# A nanobody against a Heliorestis helix-turn-helix regulator

The starting design is a nanobody that sits on a helix-turn-helix transcriptional regulator from Heliorestis, gripping it mainly with CDR2 and CDR3. Structures and outcomes alike are computer predictions, not measurements.

Target (possibly one domain of the protein): MVNIASRVRDIRINKGIKQADIAEKMGLRHATYNRLETGARRLRAEHIPLIAEALGVTMAQLFGENTVESEETNKS

Starting binder: QVQLVEYGGGSVQAGGYLRLSCVASGSISGIVIMGWYRQAPGKERELVASINIFDDTDYADSVKGRFTISRDNAKNTVYLQMNSLKPEDTAVYYCAARGFSSPGYDYWGQGTQVTVSS

Predicted starting complex, target first:
Amino acid sequence: MVNIASRVRDIRINKGIKQADIAEKMGLRHATYNRLETGARRLRAEHIPLIAEALGVTMAQLFGENTVESEETNKS
Amino acid sequence: QVQLVEYGGGSVQAGGYLRLSCVASGSISGIVIMGWYRQAPGKERELVASINIFDDTDYADSVKGRFTISRDNAKNTVYLQMNSLKPEDTAVYYCAARGFSSPGYDYWGQGTQVTVSS
């Protein structure tokens, strides 16, 4: 299972993007966006494509192909 | 394209209440904020209330505690509950929507008249 909030934070930091810039693109207050990154506020599936676009990554990059928890389908 | 249609405008006595609704249709997946603006004759258009895709709300100081914005994603509808109405709330109320990465509101309804008589 992928912790999307941690992935979002790591990608944003690696790209040097400020939380405020992503919050503005998504129509959020900065504090609301921060709570999404820390996990204090739950991300909804409908928001994930917009977050990926704001970070400048694809959905595949956001979910991470090299994470051991990317998908449970590896069990079969 | 996004189309916004307002419902629920009308006339009411001071101290009364009204509920406005705004139904969005078209290419709505990119909308990140919906809100209500109002414009009284001879006045500039002003933000009344907004709600984003995470249900965070914002209100003009003049309506705080009296107006409540909410949304129903299943119906693609945003509501404005207006309580304790005053004559100064008389205006044309516009639904507006802001798209992803847009610097401002891209889509506007035609407006609905709200009249509050003393």
């Amino acid at each position: 299972m992928v912790n999307i909030a941690s992935r979002v934070r790591d990608i944003r930091i690696n790209k040097g993007i400020k939380q405020a810039d992503i919050a503005e693109k998504m129509g959020l207050r900065h504090a609301t966006y921060n709570r999404l990154e820390t996990g204090a506020r739950r991300l909804r599936a409908e928001h994930i494509p917009l977050i990926a676009e704001a970070l400048g990554v694809t959905m595949a990059q956001l979910f991470g192909e090299n994470t051991v928890e990317s998908e449970e389908t590896n069990k079969s | 394209q996004v189309q916004l249609v307002e419902y629920g405008g009308g006339s009411v006595q001071a101290g009364g209440y009204l509920r406005l609704s705004c139904v969005a249709s078209g290419s709505i997946s990119g909308i990140v904020i919906m809100g209500w603006y109002r414009q009284a004759p001879g006045k500039e258009r002003e933000l009344v209330a907004s709600i984003n895709i995470f249900d965070d709300t914002d209100y003009a100081d003049s309506v705080k505690g009296r107006f409540t914005i909410s949304r129903d994603n299943a119906k693609n509808t945003v509501y404005l509950q207006m309580n304790s109405l005053k004559p100064e709330d008389t205006a044309v109320y516009y639904c507006a929507a802001r798209g992803f990465s847009s610097p401002g509101y891209d889509y506007w309804g035609q407006g609905t008249q709200v009249t509050v008589s003393s």

Numbering is sequential along each chain, with no antibody scheme, and mutations are always in the binder. CDR2 places F54 among target M26, L28, L36, L43 and H47, while D55 and D56 pair with target arginines. CDR3 lays F100 against target K25, L50, E53 and A54. Each candidate is built on and compared with the running best, initially this design.

## The polar rim and CDR3

Problem: In CDR2, D56 contacts target T32 and forms a salt bridge with target R41, while T57 hydrogen-bonds to target R29 through its backbone. If we introduce D56L/T57K, should we expect improvement?

Solution: No, expect a decline. No reliable pose emerges. Leucine cannot make aspartate's polar bonds, and lysine may be repelled by the nearby arginines.

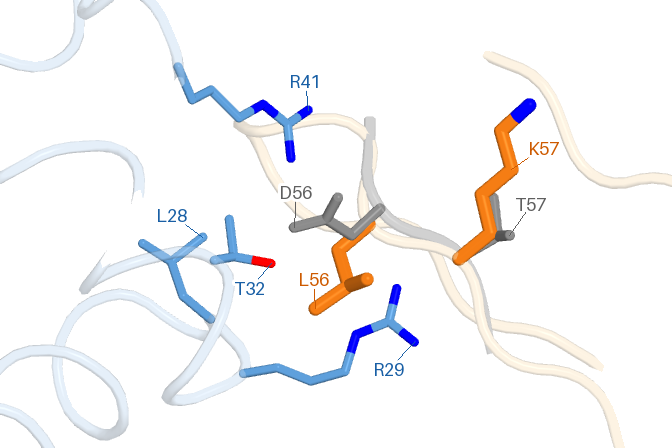
D56L/T57K overlaid on the earlier pose near target R29, T32 and R41, with old side chains gray, new ones orange and target residues blue. Throughout, dashed lines are the polar contacts of just the one model drawn; a bond that most other predictions lack is treated as absent in the text.

Problem: V32 in CDR1 rests against target M26, and D56 bonds to target T32 and R41. Gain, loss or no change from V32W/D56W?

Solution: A predicted loss, with the binder's placement uncertain. Two tryptophans may crowd sites occupied by small residues.

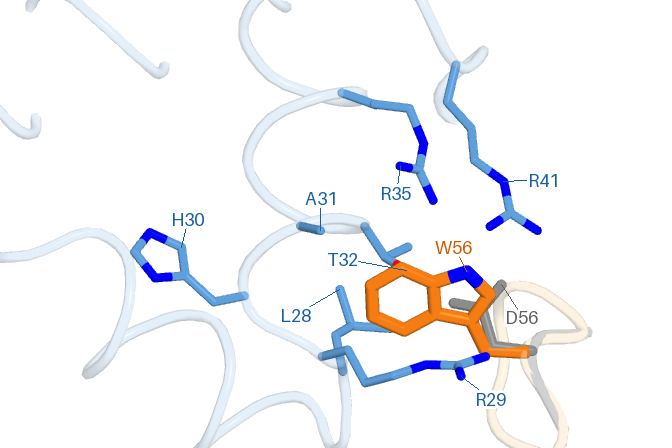
D56W overlaid on the earlier pose near target R29, T32 and R41.

Problem: T57 holds target R29 through its backbone, and F100 covers target K25, L50, E53 and A54. Rate T57F/F100Y: helps, hurts or neutral?

Solution: It is predicted to hurt, and docking becomes uncertain. The added hydroxyl may suit the partly nonpolar patch poorly, though the new ring at 57 could also be responsible.

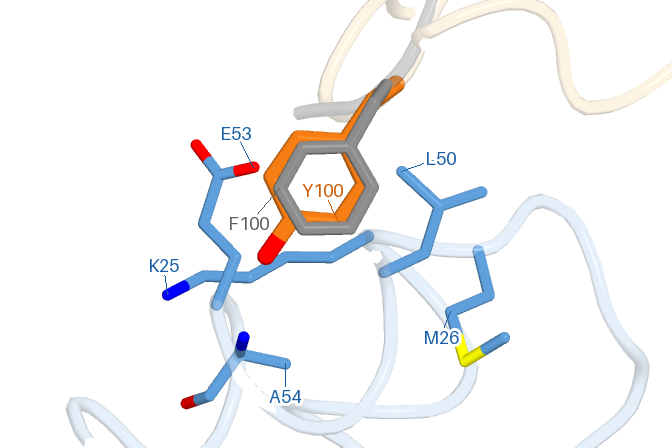
F100Y beside target K25, L50, E53 and A54.

Problem: N52 in CDR2 hydrogen-bonds to target G27's backbone and touches target L28; R98 in CDR3 bonds to target E24's backbone. Say we engineer N52I/R98H. Gain, loss or no real change?

Solution: A modelled loss, without a dependable pose. Isoleucine has no side-chain donor, and histidine may lack arginine's reach.

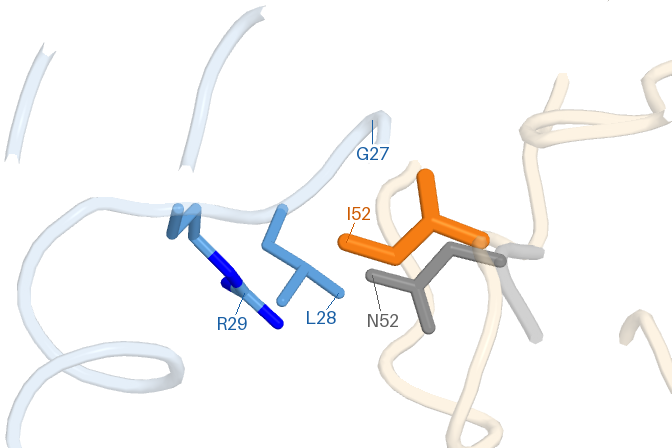
N52I overlaid on the earlier pose near target G27 and L28.

Problem: R98 bonds to target E24, and S101 pairs backbone to backbone with target K25. Should we expect R98G/S101A to improve the binder?

Solution: No, expect a decline. The pose is unresolved. Alanine retains serine's backbone groups, so removing the arginine is the likelier, though unproven, cause.

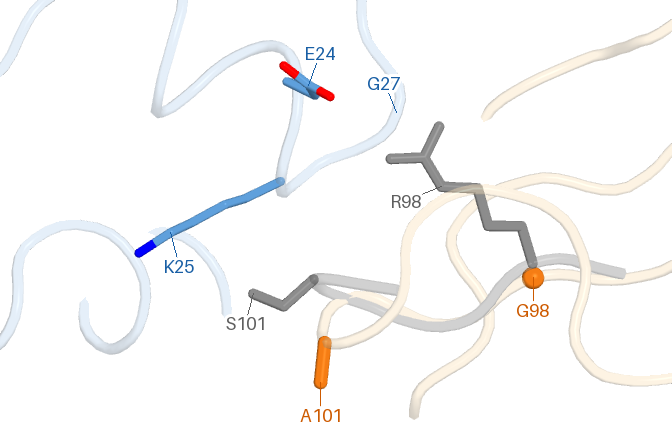
R98G/S101A overlaid on the earlier pose near target E24 and K25.

Problem: D55 forms a salt bridge with target R44, and F100 lies on the patch around target L50. Gain, loss or no change from D55L/F100Y?

Solution: A predicted loss, with no trustworthy complex. Leucine cannot balance the arginine's charge, but F100Y also recurs, so the cause is ambiguous.

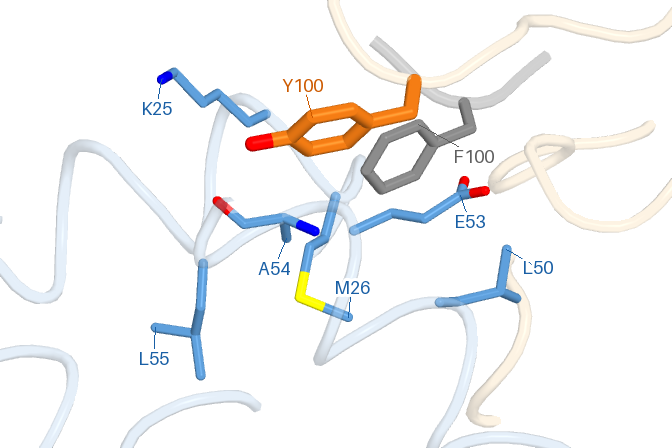
F100Y near target M26, L50 and A54.

## The CDR2 pocket and its neighbors

Problem: F54 fills the pocket around target L28, L36 and H47, and D56 bonds to target T32 and R41. Rate F54M/D56L: helps, hurts or neutral?

Solution: It hurts in the prediction, which settles on no clear pose. Flexible methionine may fill the pocket less well than a ring, and aspartate's bonds are forfeited too.

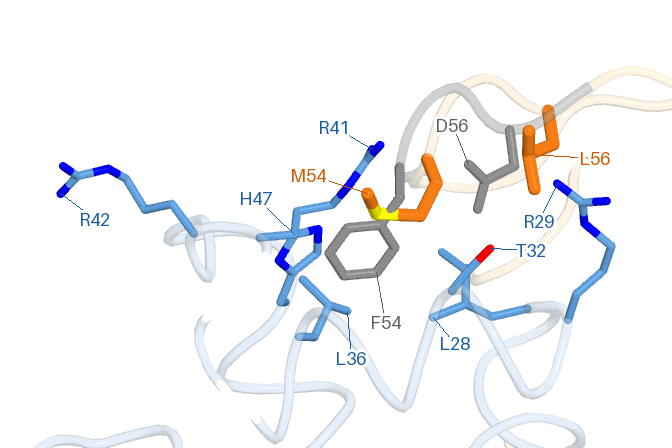
F54M/D56L among target L28, T32, L36, R41 and H47.

Problem: G30 in CDR1 has no steady contact. I53 in CDR2 leans on target H47 and makes backbone hydrogen bonds to it and to target R44. Say we engineer G30R/I53L. Gain, loss or no real change?

Solution: A large predicted gain, making this the running best. R30 forms a salt bridge with target E53, while L53 still leans on H47 without the backbone bonds. Binder F54, D56 and F100 pick up packing against target R41, R29 and M26 respectively, and N52 leaves target L28. The new charge pair is a plausible cause, although neither mutation is tested alone.

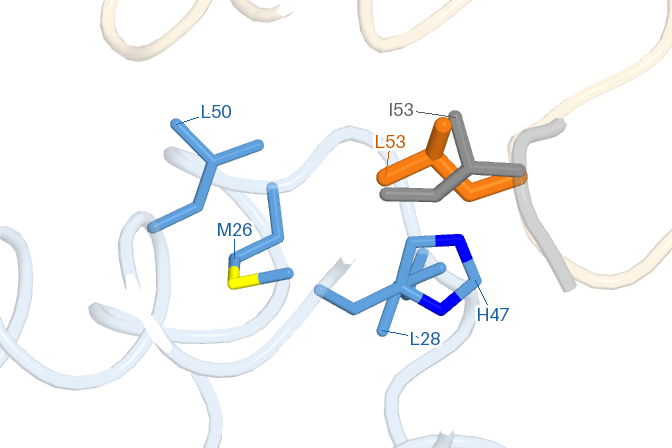
I53L beside target H47 and L50.

Problem: L53 rests on target H47, and S101 touches target K25 and bonds to its backbone. If we introduce L53G/S101D, should we expect improvement?

Solution: Yes, improvement is expected, and both mutations carry forward. G53 only grazes H47, and D101 keeps serine's contacts. These contacts do not explain the gain, though a negative charge near the lysine may help.

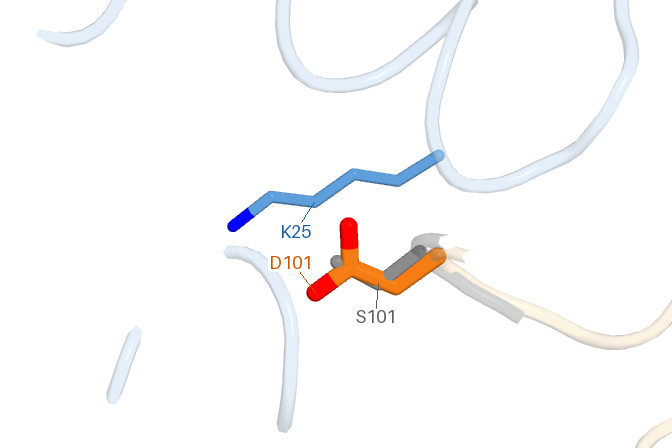
S101D beside target K25.

Problem: F54 now touches target L28, T32, L36, R41 and H47, while D56 lies against target R29 and hydrogen-bonds to target T32. Gain, loss or no change from F54L/D56G?

Solution: A large predicted loss, with no credible pose. Both side chains shrink, probably underfilling the pocket and releasing its rim.

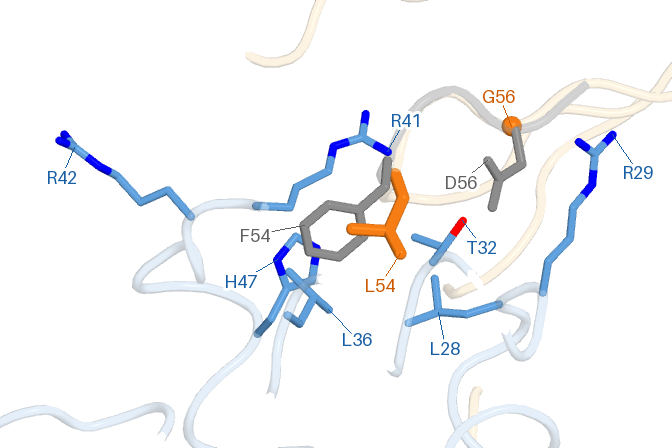
F54L/D56G overlaid on the earlier pose near target L28, T32, L36 and H47.

Problem: G53 grazes target H47, and D101 touches target K25 and bonds to its backbone. Rate G53L/D101G: helps, hurts or neutral?

Solution: It is predicted to hurt. L53 regains its packing on H47, while G101 keeps the backbone bond but loses its packing on K25. That missing side chain, or a looser CDR3, may outweigh the recovered contact.

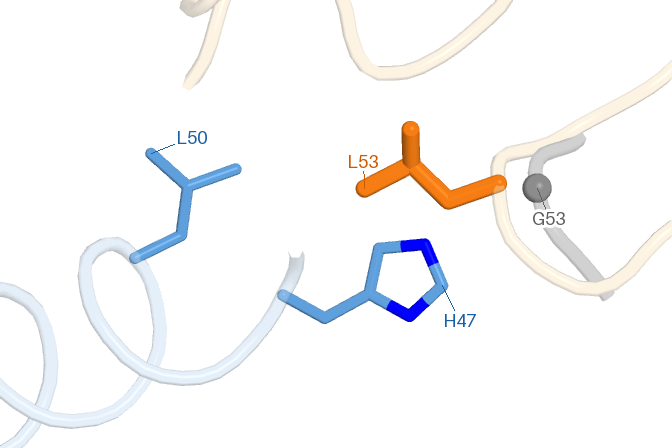
G53L beside target H47 and L50.

Problem: F54 occupies the pocket by target L28 and L36, and D56 contacts target R29 and T32. Say we engineer F54W/D56N. Gain, loss or no real change?

Solution: A large modelled loss, and the pose is indeterminate. Tryptophan may be too bulky, and asparagine removes a negative charge from an arginine-rich surface.

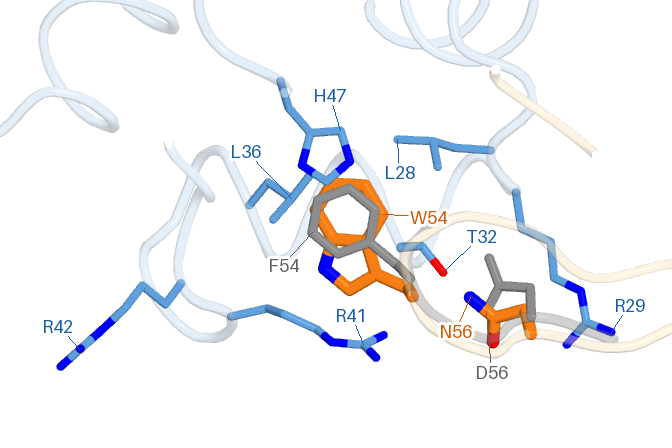
F54W/D56N overlaid on the earlier pose near target L28, L36, R41 and H47.

## Around target M26 and G27

Problem: V32 touches target M26 and G27, and F100 spans target K25, M26, L50, E53 and A54. Should we expect V32Q/F100Y to improve the binder?

Solution: No, expect a steep decline, with no reliable placement. Both mutations bring polar groups toward the nonpolar M26. F100Y has now fared worse with three different partners, which suggests, without proving, that its hydroxyl is unwelcome.

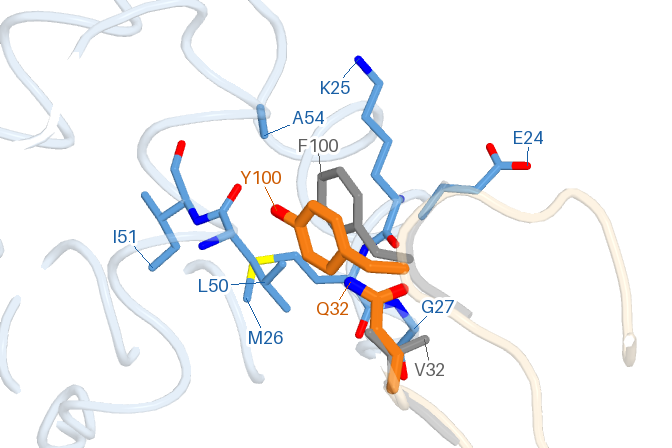
V32Q/F100Y overlaid on the earlier pose near target M26, G27 and L50.

Problem: N52 bonds to target G27's backbone, and T57's backbone bonds to target R29. Gain, loss or no change from N52H/T57W?

Solution: A large predicted loss. H52 keeps its bond, but W57 merely brushes R29. Binder F54 loses target L28, L36 and its bond to R41, and touches target E46 instead. The larger residues apparently displace the ring from its pocket, and new salt bridges from binder D55 and D56 to target R41 and R29 do not compensate.

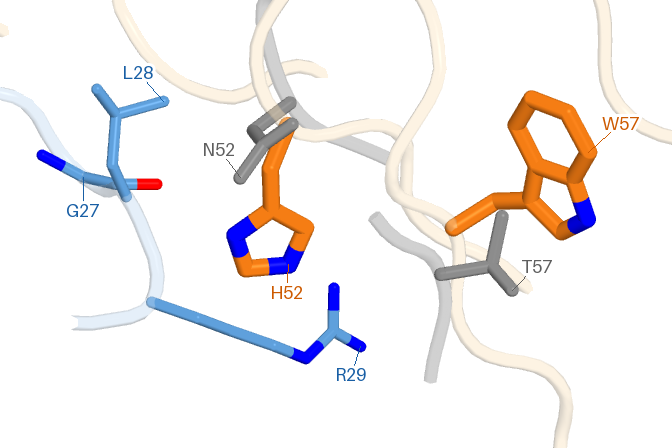
N52H/T57W beside target G27, L28 and R29.

## The R44–H47 wall and the flanking loops

Problem: G53 grazes target H47, while F54 fills the pocket and bonds to target R41 through its backbone. Rate G53L/F54Y: helps, hurts or neutral?

Solution: It helps greatly in the prediction and becomes the running best. L53 rests on H47 and makes a backbone bond to target R44. Y54 keeps phenylalanine's contacts, touches R44, and adds hydrogen bonds to H47 and R44's backbone. Tyrosine probably suits a nonpolar pocket with a polar wall, though leucine may share the credit.

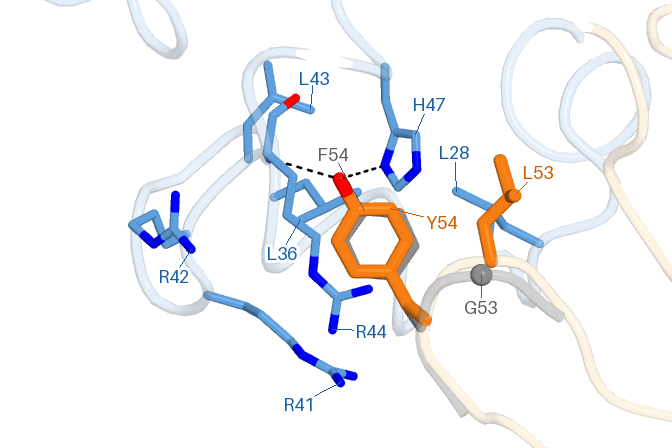
G53L/F54Y among target L28, L36, R44 and H47.

Problem: D55 has only slight contact with target R44, and F100 covers the patch around target M26 and L50. Say we engineer D55E/F100Q. Gain, loss or no real change?

Solution: A large predicted loss, leaving the pose in doubt. D55E preserves charge, so losing the broad aromatic surface at 100 is the likelier cause.

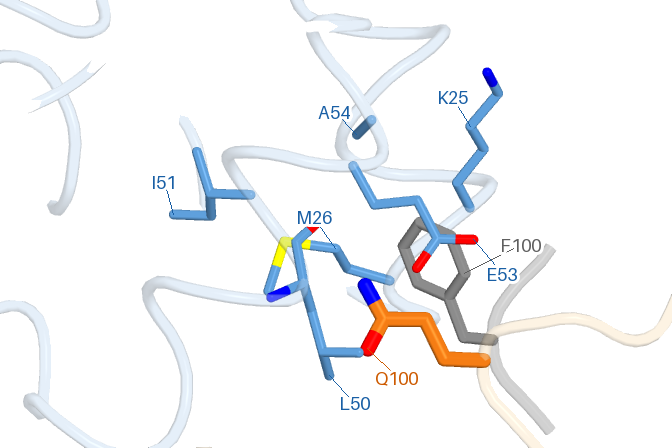
F100Q overlaid on the earlier pose near target K25, M26 and L50.

Problem: V32 touches target M26, and Y54 fills the pocket, bonding to target R41, R44 and H47. If we introduce V32T/Y54E, should we expect improvement?

Solution: No, expect a decline. The new threonine still touches M26. E54 gains a salt bridge with R41 and still bonds to H47, but loses R44 and the packing on H47. A charge appears to be a poor substitute for the ring.

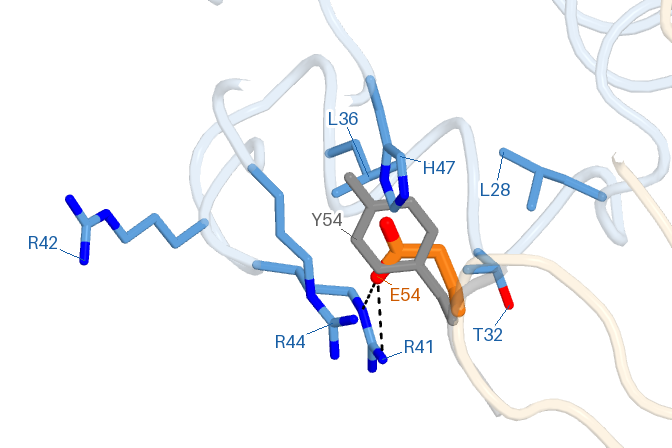
Y54E among target L28, R41, R44 and H47.

Problem: N52 bonds to target G27's backbone, and D101 touches and bonds to target K25. Gain, loss or no change from N52D/D101E?

Solution: A modelled loss. D52 touches target L28 but loses the G27 bond, probably because aspartate lacks asparagine's donor. E101 adds a salt bridge with K25 but also approaches the like charge of target E53.

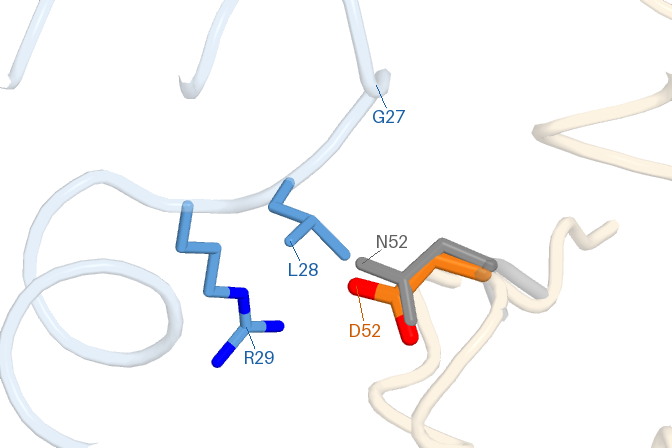
N52D beside target G27 and L28.

Problem: R30 pairs with target E53, and Y54 bonds to the wall formed by target R44 and H47. Rate R30Y/Y54E: helps, hurts or neutral?

Solution: It is predicted to hurt. Y30 touches target L50 and trades the salt bridge for a hydrogen bond to E53. E54 again pairs with target R41 and loses R44, while binder K75 nears that arginine's like charge. Either mutation may contribute.

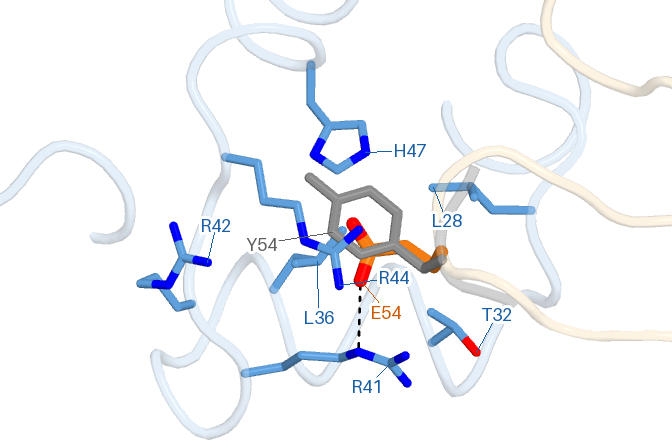
Y54E among target L36, R41, R44 and H47.

## What this target wants

The best design carries G30R/I53L/F54Y/S101D. It is predicted to bind far better than the start, with a confidently modelled interface.

Final binder: QVQLVEYGGGSVQAGGYLRLSCVASGSISRIVIMGWYRQAPGKERELVASINLYDDTDYADSVKGRFTISRDNAKNTVYLQMNSLKPEDTAVYYCAARGFDSPGYDYWGQGTQVTVSS

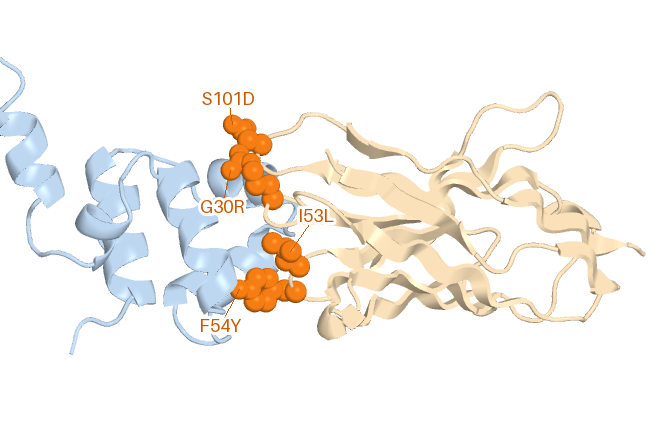
The final complex, target pale blue and binder pale orange, with side chains that differ from the start as orange spheres.

The predictions favor two aromatic anchors on the binder: tyrosine at 54, filling the pocket by target L28 and L36 while bonding to R44 and H47, and phenylalanine at 100, covering target M26, L50 and A54. Around them, they favor arginine at 30 facing target E53, valine at 32 on M26, a compact hydrogen-bond donor at 52, leucine at 53 alongside the tyrosine, aspartate at 56 and 101, and threonine at 57.

They disfavor bulky replacements at 52, 56 and 57, polar additions at 100, and a nonaromatic or oversized residue at 54. Extra salt bridges do not appear to repay lost pocket contacts. Because every candidate changes two residues, these preferences remain inferences.